# Substitutions in a nanobody directed at a PqqD family protein

The target was a PqqD family protein from an Ignavibacteria bacterium.

Target sequence: MIKSIFKKLSKQKTRIQNQVNLYDLIPQRNFEYEINKENLVNILVPKFSNKFLVQNLLPRLKAPYIKIKLDEIGSAVWLEIDGQKNVGEIARQLEERFGERIQPIEERLAKFFAQLNSNKFITFKKKE

Starting nanobody, numbered sequentially along its chain: QVQLQESGGGLVQAGGSLRLSCAASGNTSSIIAMGWYRQAPGKEREFVAGISTSGSTGYADSVKGRFTISRDNAKNTVYLQMNSLKPEDTAVYYCAVIAVVRGPGVYLRLYWGQGTQVTVSS

Predicted complex (target, then binder):
């Protein structure tokens, strides 16, 4: 949620600036996913998350979720998220795989992870 | 890298409305979110509202339902519409922007505006 990233940054105790090293953050998936026929990730987002009225609509179950399709690079990023690797480790693996195709990797990953986080598709684990 | 220009503060009667604006300039393509904080005398600066570049919003509980954040992407400007103002809303309001910064690593950095005073009289 956008509120949480603002609060995290505003509370940062470093004297340099209100900032956090993105590459030290450890992302964790919030939703299940599937691999489609094109070998790309679909994130499976439940349709019911926000509606108490949905209790009576449950029977039309063939597709109880919205599928969010990721492109090739986004799919590769998603698949590296395991709740253990930090963003820096994920970046290094993706750079090795994609080379020039993923450049400029720092901005692309920062925006992608921020977008995933603001849509609640991931959370960042708390640092110890 | 990012510069912020706030406007719209002032003195208003309880129950009234104000609209704050904050225009961002500089490396605006690195911005991932914009928002507002406030600081009343003797208190810590607190989050008020934020909006991401995708349009997701968040609000402090104390302002939810009364304040609305919005963004003009073409102008890199964020607005805070403040309705039903209370004396407790009196504070300096700071524009806040989160941007990607490159250095020896990759960072998310929070930039602050100068602040604009909002005073709500009873």
């Amino acid at each position: 949620m956008i509120k949480s990233i603002f609060k995290k940054l505003s509370k940062q105790k470093t004297r340099i600036q209100n900032q956090v090293n993105l590459y030290d953050l450890i992302p964790q998936r919030n939703f299940e996913y599937e691999i489609n026929k094109e070998n790309l990730v679909n994130i499976l987002v439940p349709k019911f998350s926000n509606k108490f009225l949905v209790q009576n609509l449950l029977p039309r179950l063939k597709a109880p979720y919205i599928k969010i399709k990721l492109d090739e690079i986004g799919s590769a990023v998603w698949l590296e998220i395991d709740g253990q690797k930090n963003v820096g480790e994920i970046a290094r693996q993706l750079e090795e795989r994609f080379g020039e195709r993923i450049q400029p990797i720092e901005e692309r990953l920062a925006k992608f992870f921020a977008q995933l986080n603001s849509n609640k598709f991931i959370t960042f684990k708390k640092k110890e | 890298q990012v510069q912020l220009q706030e406007s719209g503060g002032g003195l208003v009667q309880a129950g009234g409305s104000l609209r704050l604006s904050c225009a961002a300039s500089g490396n605006t393509s690195s911005i991932i979110a914009m928002g507002w904080y406030r600081q009343a005398p003797g208190k810590e600066r607190e989050f008020v509202a934020g909006i991401s570049t995708s349009g997701s919003t968040g609000y402090a509980d104390s302002v939810k339902g009364r304040f609305t954040i919005s963004r003009d992407n073409a102008k890199n400007t964020v607005y805070l519409q403040m309705n039903s103002l209370k004396p407790e809303d009196t504070a300096v309001y700071y524009c806040a922007v989160i941007a990607v910064v490159r250095g020896p690593g990759v960072y998310l950095r929070l930039y602050w505006g100068q602040g604009t005073q909002v005073t709500v009289s009873s």

All structures and binding outcomes were computed, and none was measured.

## Round 1: R to T at position 109

Binding was evaluated for R to T at position 109, which greatly helped it in the prediction. The starting nanobody had no reliable placement on the target, whereas the variant docked with T109, in CDR3, hydrogen-bonded to target Q19. A short polar side chain may have suited this target strand, although that bond hardly explained so large a gain. The variant became the current lead.

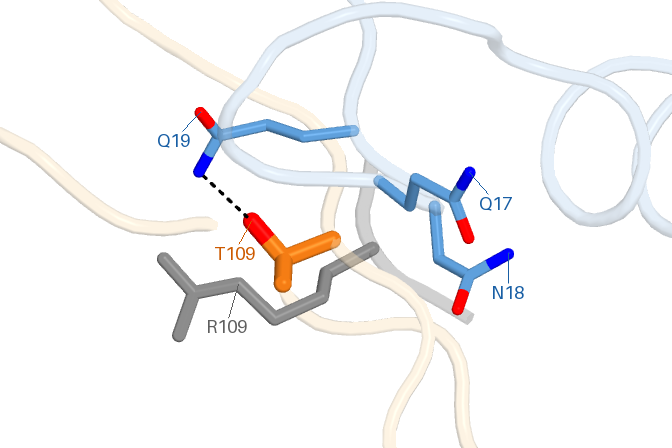
R to T at position 109 near target Q17, N18 and Q19, with the old side chain gray, the new one orange and target residues blue. In every panel, a dashed line is a polar contact in that particular model; only those that persist from model to model count as bonds in the text.

## Round 2: T to I at position 57 and L to P at position 108

With T to I at position 57 and L to P at position 108, predicted affinity fell far below that of the current lead. No dependable pose remained. T57 in CDR2 had only grazed target I2, but L108 in CDR3 had rested against target L9, V20 and L22 and formed a backbone hydrogen bond with V20. Proline lacks an amide hydrogen and pairs poorly with strands, making it the likelier cause.

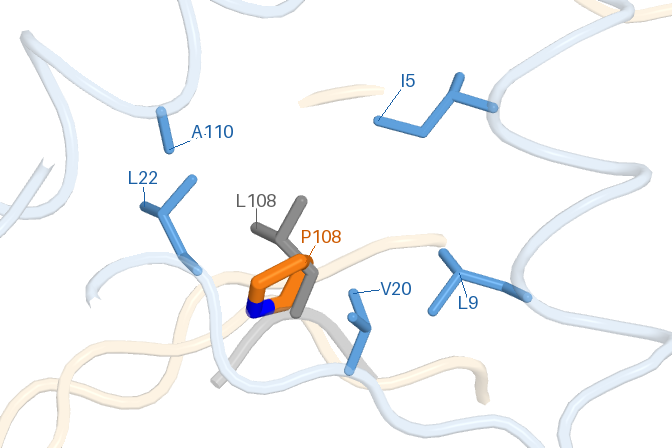
L to P at position 108, overlaid on the earlier pose, near target L9, V20 and L22.

## Round 3: V to R at position 100

The form carrying V to R at position 100 was predicted to perform much worse than the current lead. V100 in CDR3 had lain against target E107. Although arginine could in principle pair with that glutamate, the complex became uncertain, suggesting that the site favored a compact side chain.

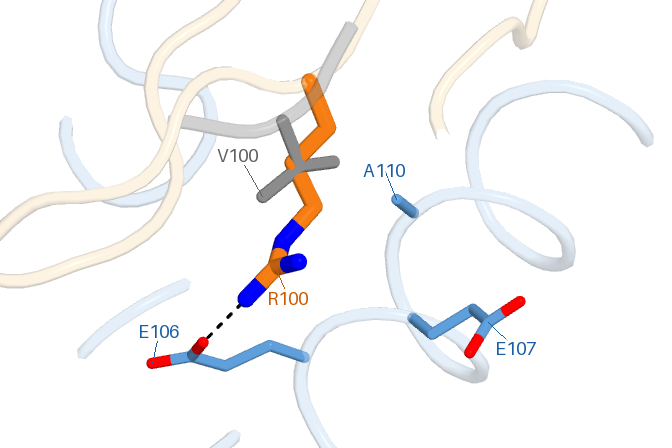
V to R at position 100 near target E106, E107 and A110.

## Round 4: I to P at position 98 and Y to K at position 107

Under I to P at position 98 and Y to K at position 107, computed affinity moved sharply downward. In CDR3, I98 had met the hydrophobic target residues I5, F6 and L9, while Y107 had covered target Q19, V20 and N21. The variant could not be placed reliably, and either the constrained backbone or the lost aromatic ring might have been responsible.

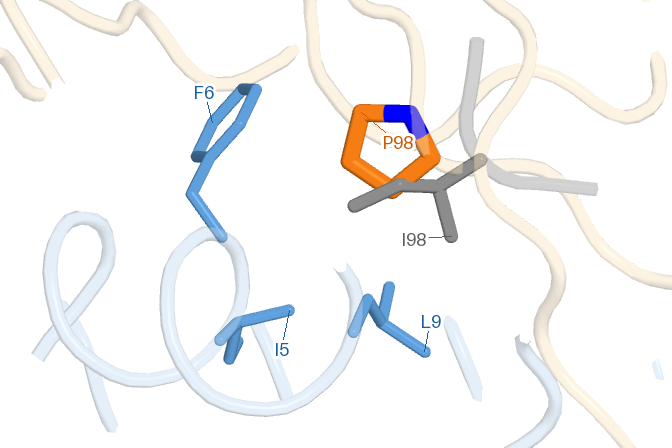
I to P at position 98 near target I5, F6 and L9.

## Round 5: I to A at position 32 and V to T at position 106

When I to A at position 32 and V to T at position 106 were tried, modelled binding dropped steeply. I32 in CDR1 had contacted target A110 and K111. V106 in CDR3 had paired with the backbone of target L22 and touched Y23 and E106. Both substitutions reduced hydrophobic surface, which may explain why no convincing pose survived.

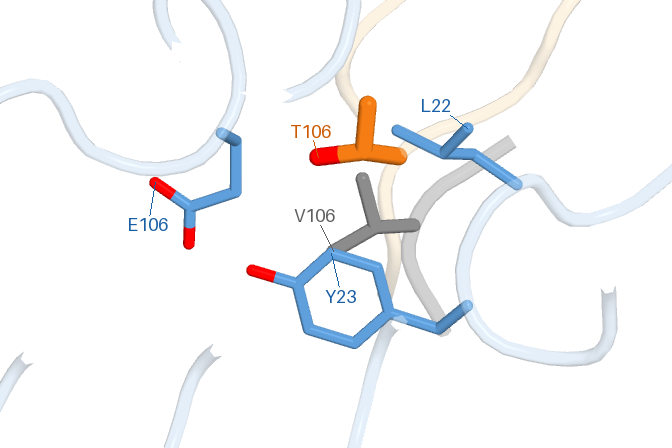
V to T at position 106 near target L22, Y23 and E106.

## Round 6: T to S at position 57 and Y to K at position 107

The predicted effect of T to S at position 57 and Y to K at position 107 was a large reduction in binding. The pose was again unresolved. Removing a methyl group from binder T57, at the edge of target I2, was a modest change, so suspicion fell on the loss of the Y107 ring from the target strand.

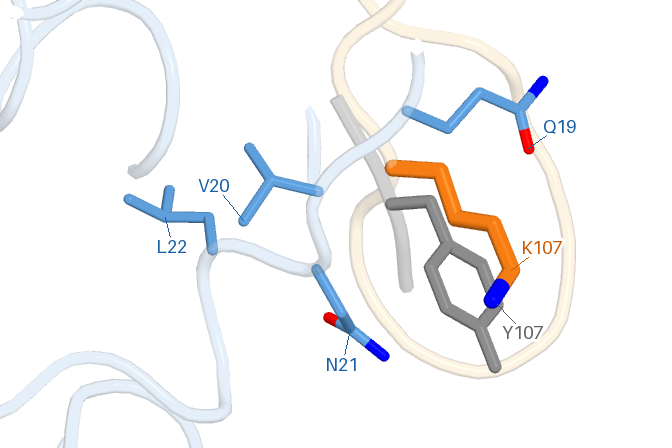
Y to K at position 107 near target Q19, V20 and N21.

## Round 7: I to A at position 98 and Y to K at position 107

Binding was evaluated for I to A at position 98 and Y to K at position 107, which hurt it severely in the prediction. No trustworthy complex emerged. Alanine offered little to cover target I5, F6 and L9, but the accompanying lysine prevented a separate judgment of binder position 98.

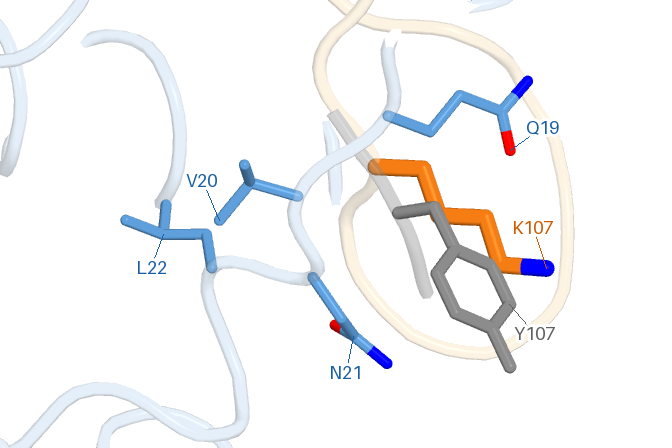
Y to K at position 107 beside target Q19 through L22.

## Round 8: Y to F at position 59 and L to I at position 108

With Y to F at position 59 and L to I at position 108, expected affinity was greatly lowered. Binder F59 kept the backbone hydrogen bond to target K3. I108 retained its backbone bond with target V20 and its contacts with L9 and L22, but lost its packing against V20. Branching nearer the backbone may have fitted poorly, though the contacts changed little for so large a decline.

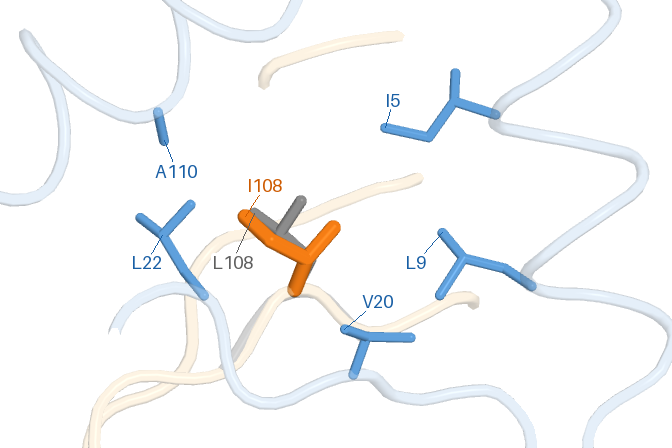
L to I at position 108 near target L9, V20 and L22.

## Round 9: R to D at position 102 and L to H at position 108

The form with R to D at position 102 and L to H at position 108 performed far worse than the current lead in the prediction. R102 in CDR3 had formed salt bridges with target E106 and E107, which aspartate would be expected to repel. Histidine brought polarity to the hydrophobic site around target L9, V20 and L22. Either could explain the absence of a settled pose.

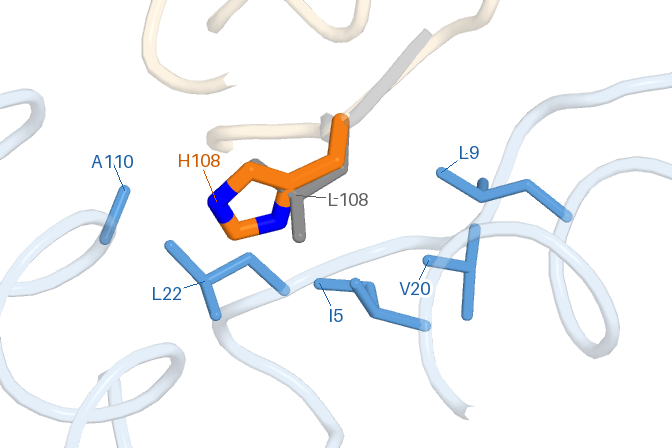
L to H at position 108, overlaid on the earlier pose, near target L9, V20 and L22.

## Round 10: Y to F at position 107 and T to R at position 109

Under Y to F at position 107 and T to R at position 109, predicted affinity fell heavily. The variant lacked a credible pose, just as the starting design had with R109. Giving up the threonine that bonded to target Q19 may therefore have sufficed, leaving the role of the binder's Y107 hydroxyl unknown.

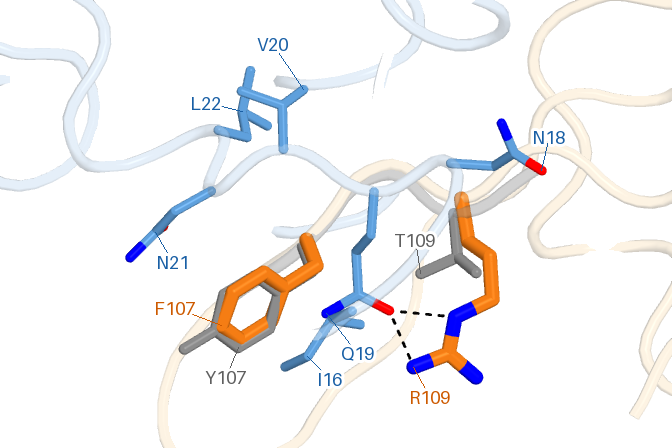
Y to F at position 107 and T to R at position 109 near target N18 through L22.

## Round 11: S to A at position 56 and L to Y at position 108

When S to A at position 56 and L to Y at position 108 were tried, modelled binding rose. Y108 preserved the leucine's interactions, reached further to target I5, L25, A110 and A114, and hydrogen-bonded to the backbones of those alanines. Tyrosine thus appeared to fill a hydrophobic pocket while satisfying its hydroxyl. In CDR2, A56 settled against target S118, which serine had only brushed, and binder V100 moved from target E107 to A110. Both substitutions entered the current lead.

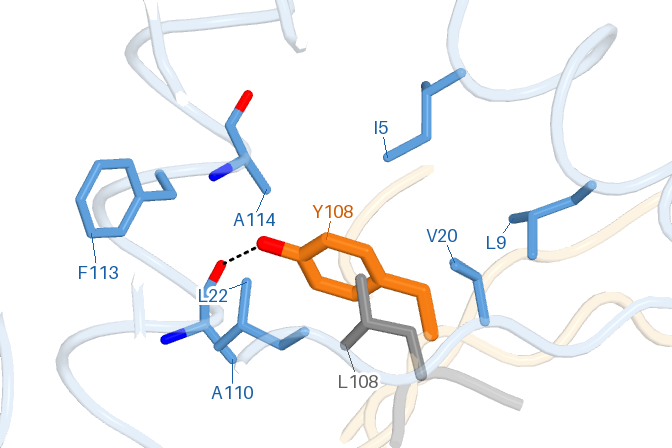
L to Y at position 108 near target I5, L22, L25, A110 and A114.

## Round 12: G to D at position 50 and T to R at position 109

The predicted effect of G to D at position 50 and T to R at position 109 was an improvement. G50 in CDR2 had scarcely reached target I2 and F6, whereas D50 contacted I2 and hydrogen-bonded to the backbone of M1 and I2. A carboxylate plausibly suited the amide groups exposed at the start of the target chain. The pose shifted, bringing binder Y37 and I98 against I2 while Y37 lost a bond to the F6 backbone.

Binder R109 engaged target Q19 as threonine had, so arginine was tolerated in this background. Both substitutions were carried forward.

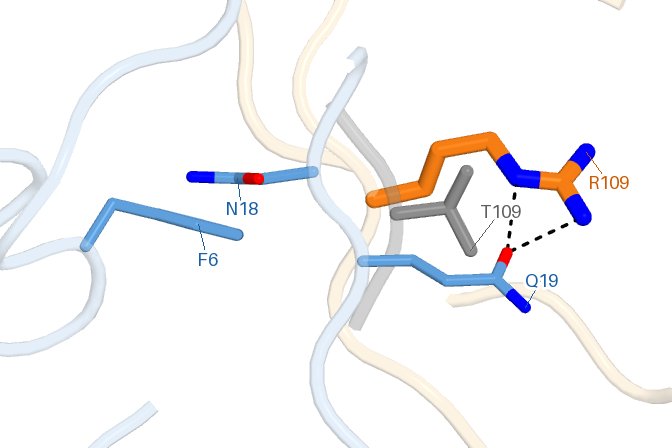
T to R at position 109 near target F6, N18 and Q19.

## Round 13: Y to L at position 108

Binding was evaluated for Y to L at position 108, which greatly hurt it in the prediction. Leucine kept the backbone bond with target V20 and touched I5 and L22, but lost F6, L25, A110 and A114, including the hydrogen bonds to the alanines. This single reversion isolated tyrosine's importance to the current lead.

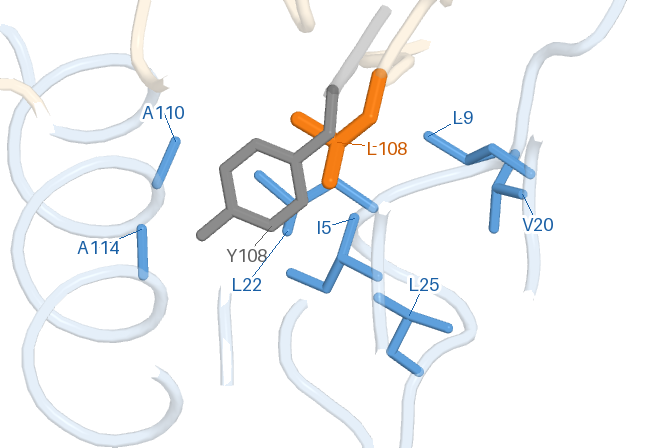
Y to L at position 108 near target L22, L25, A110 and A114.

## Round 14: S to T at position 29 and S to D at position 52

With S to T at position 29 and S to D at position 52, computed affinity was lowered. T29 in CDR1 remained marginal to target K111. D52 in CDR2 gained a hydrogen bond to target S118, but binder A56 lost its contact there, and Y37 and W112 lost target L9. The new bond apparently did not compensate.

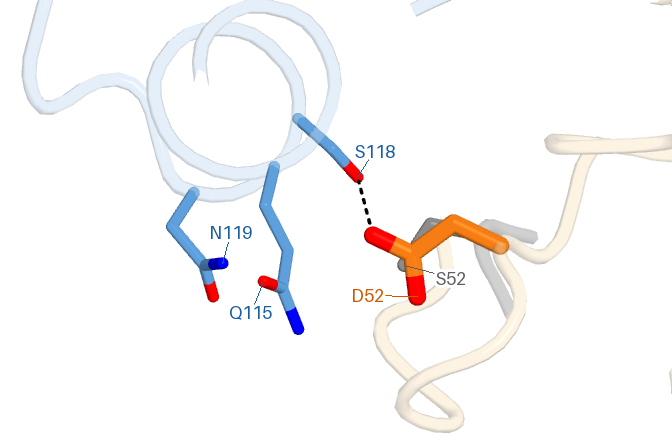
S to D at position 52 near target Q115, S118 and N119.

## Round 15: D to W at position 50 and Y to K at position 107

The form with D to W at position 50 and Y to K at position 107 was predicted to perform far worse than the current lead. W50 contacted target F6 and S118 but made no bonds to the M1 and I2 backbone. The pose shifted, separating binder Y37 and I98 from I2, perhaps because of tryptophan's bulk. Binder K107 still covered target Q19 through N21, so the contacts revealed no cost from lysine.

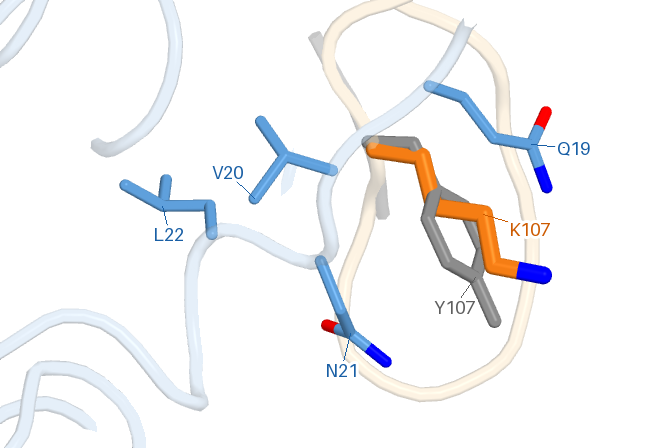
Y to K at position 107 alongside target Q19, V20, N21 and L22.

## Round 16: A to V at position 96 and Y to M at position 111

Under A to V at position 96 and Y to M at position 111, predicted affinity hardly moved. Both CDR3 positions were peripheral: V96 grazed target I2 as alanine had, and M111 lost the tyrosine's faint contact with target Q17. Binder W112 exchanged contact with target L9 for a hydrogen bond to N18. The current lead was retained.

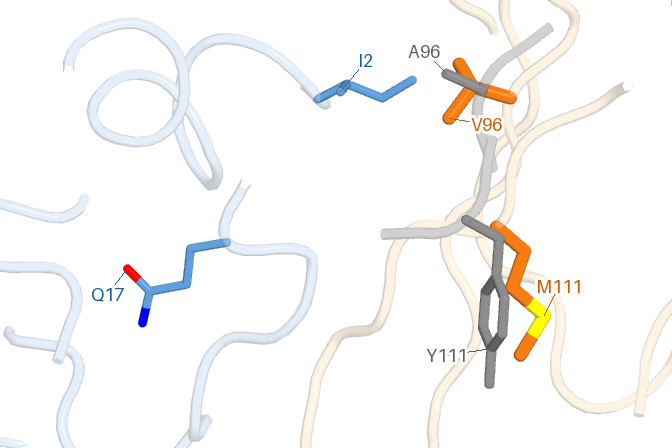
A to V at position 96 and Y to M at position 111 near target I2 and Q17.

## Round 17: I to S at position 32 and G to S at position 105

When I to S at position 32 and G to S at position 105 were tried, modelled binding dropped. I32 had lain against target M1 and A114, whereas serine only skimmed I2 and A114, and binder D50 lost its bond to M1. S105 in CDR3 added a hydrogen bond to target N21, which seemingly could not offset these losses.

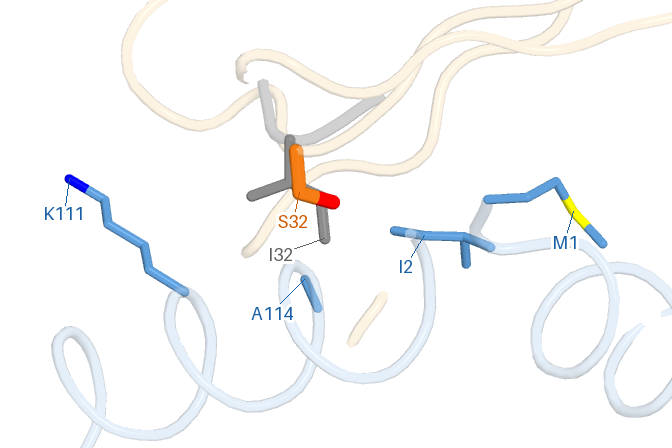
I to S at position 32 near target M1, I2 and A114.

## Round 18: D to Q at position 50 and L to G at position 110

The predicted effect of D to Q at position 50 and L to G at position 110 was a reduction in binding. Neutral Q50 touched target I2 without the aspartate's hydrogen bonds. G110 in CDR3 kept its backbone pairing with target N18 but had no side chain to meet I2 and F6. Either loss could have contributed.

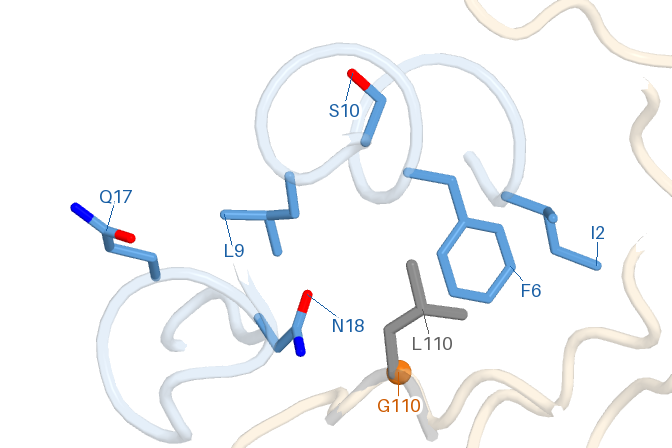
L to G at position 110 near target I2, F6 and N18.

## The final design and the target's preferences

The best design arose in round 12 and was predicted to bind far better than the start, with a confidently modelled interface. It differed by G to D at position 50, S to A at position 56 and L to Y at position 108.

Final sequence: QVQLQESGGGLVQAGGSLRLSCAASGNTSSIIAMGWYRQAPGKEREFVADISTSGATGYADSVKGRFTISRDNAKNTVYLQMNSLKPEDTAVYYCAVIAVVRGPGVYYRLYWGQGTQVTVSS

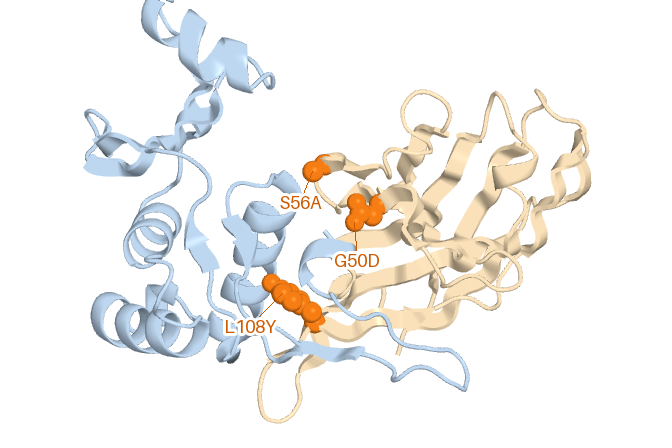
The final complex, with the target pale blue, the binder pale orange and side chains differing from the start as orange spheres.

The predictions favored a CDR3 that paired with the target backbone, joining binder V106, Y108 and L110 to target L22, V20 and N18. Tyrosine at binder position 108 had the clearest support, occupying a hydrophobic pocket and bonding to the backbone of target A110 and A114. A single substitution also supported compact valine over arginine at binder position 100, while threonine's advantage at 109 appeared to depend on the background.

Paired substitutions suggested further preferences in the binder: aspartate at 50 for the target's amino terminus, arginine at 102 for target E106, tyrosine at 107 over the target strand, and hydrophobic side chains at 32, 98, 106 and 110. Framework Y37 and W112 and the small A56 added contacts with target L9 or S118. The predictions disfavored variants with proline at binder position 98 or 108, acid at 102, lysine at 107 or tryptophan at 50, as well as those that gained a peripheral hydrogen bond while losing hydrophobic packing.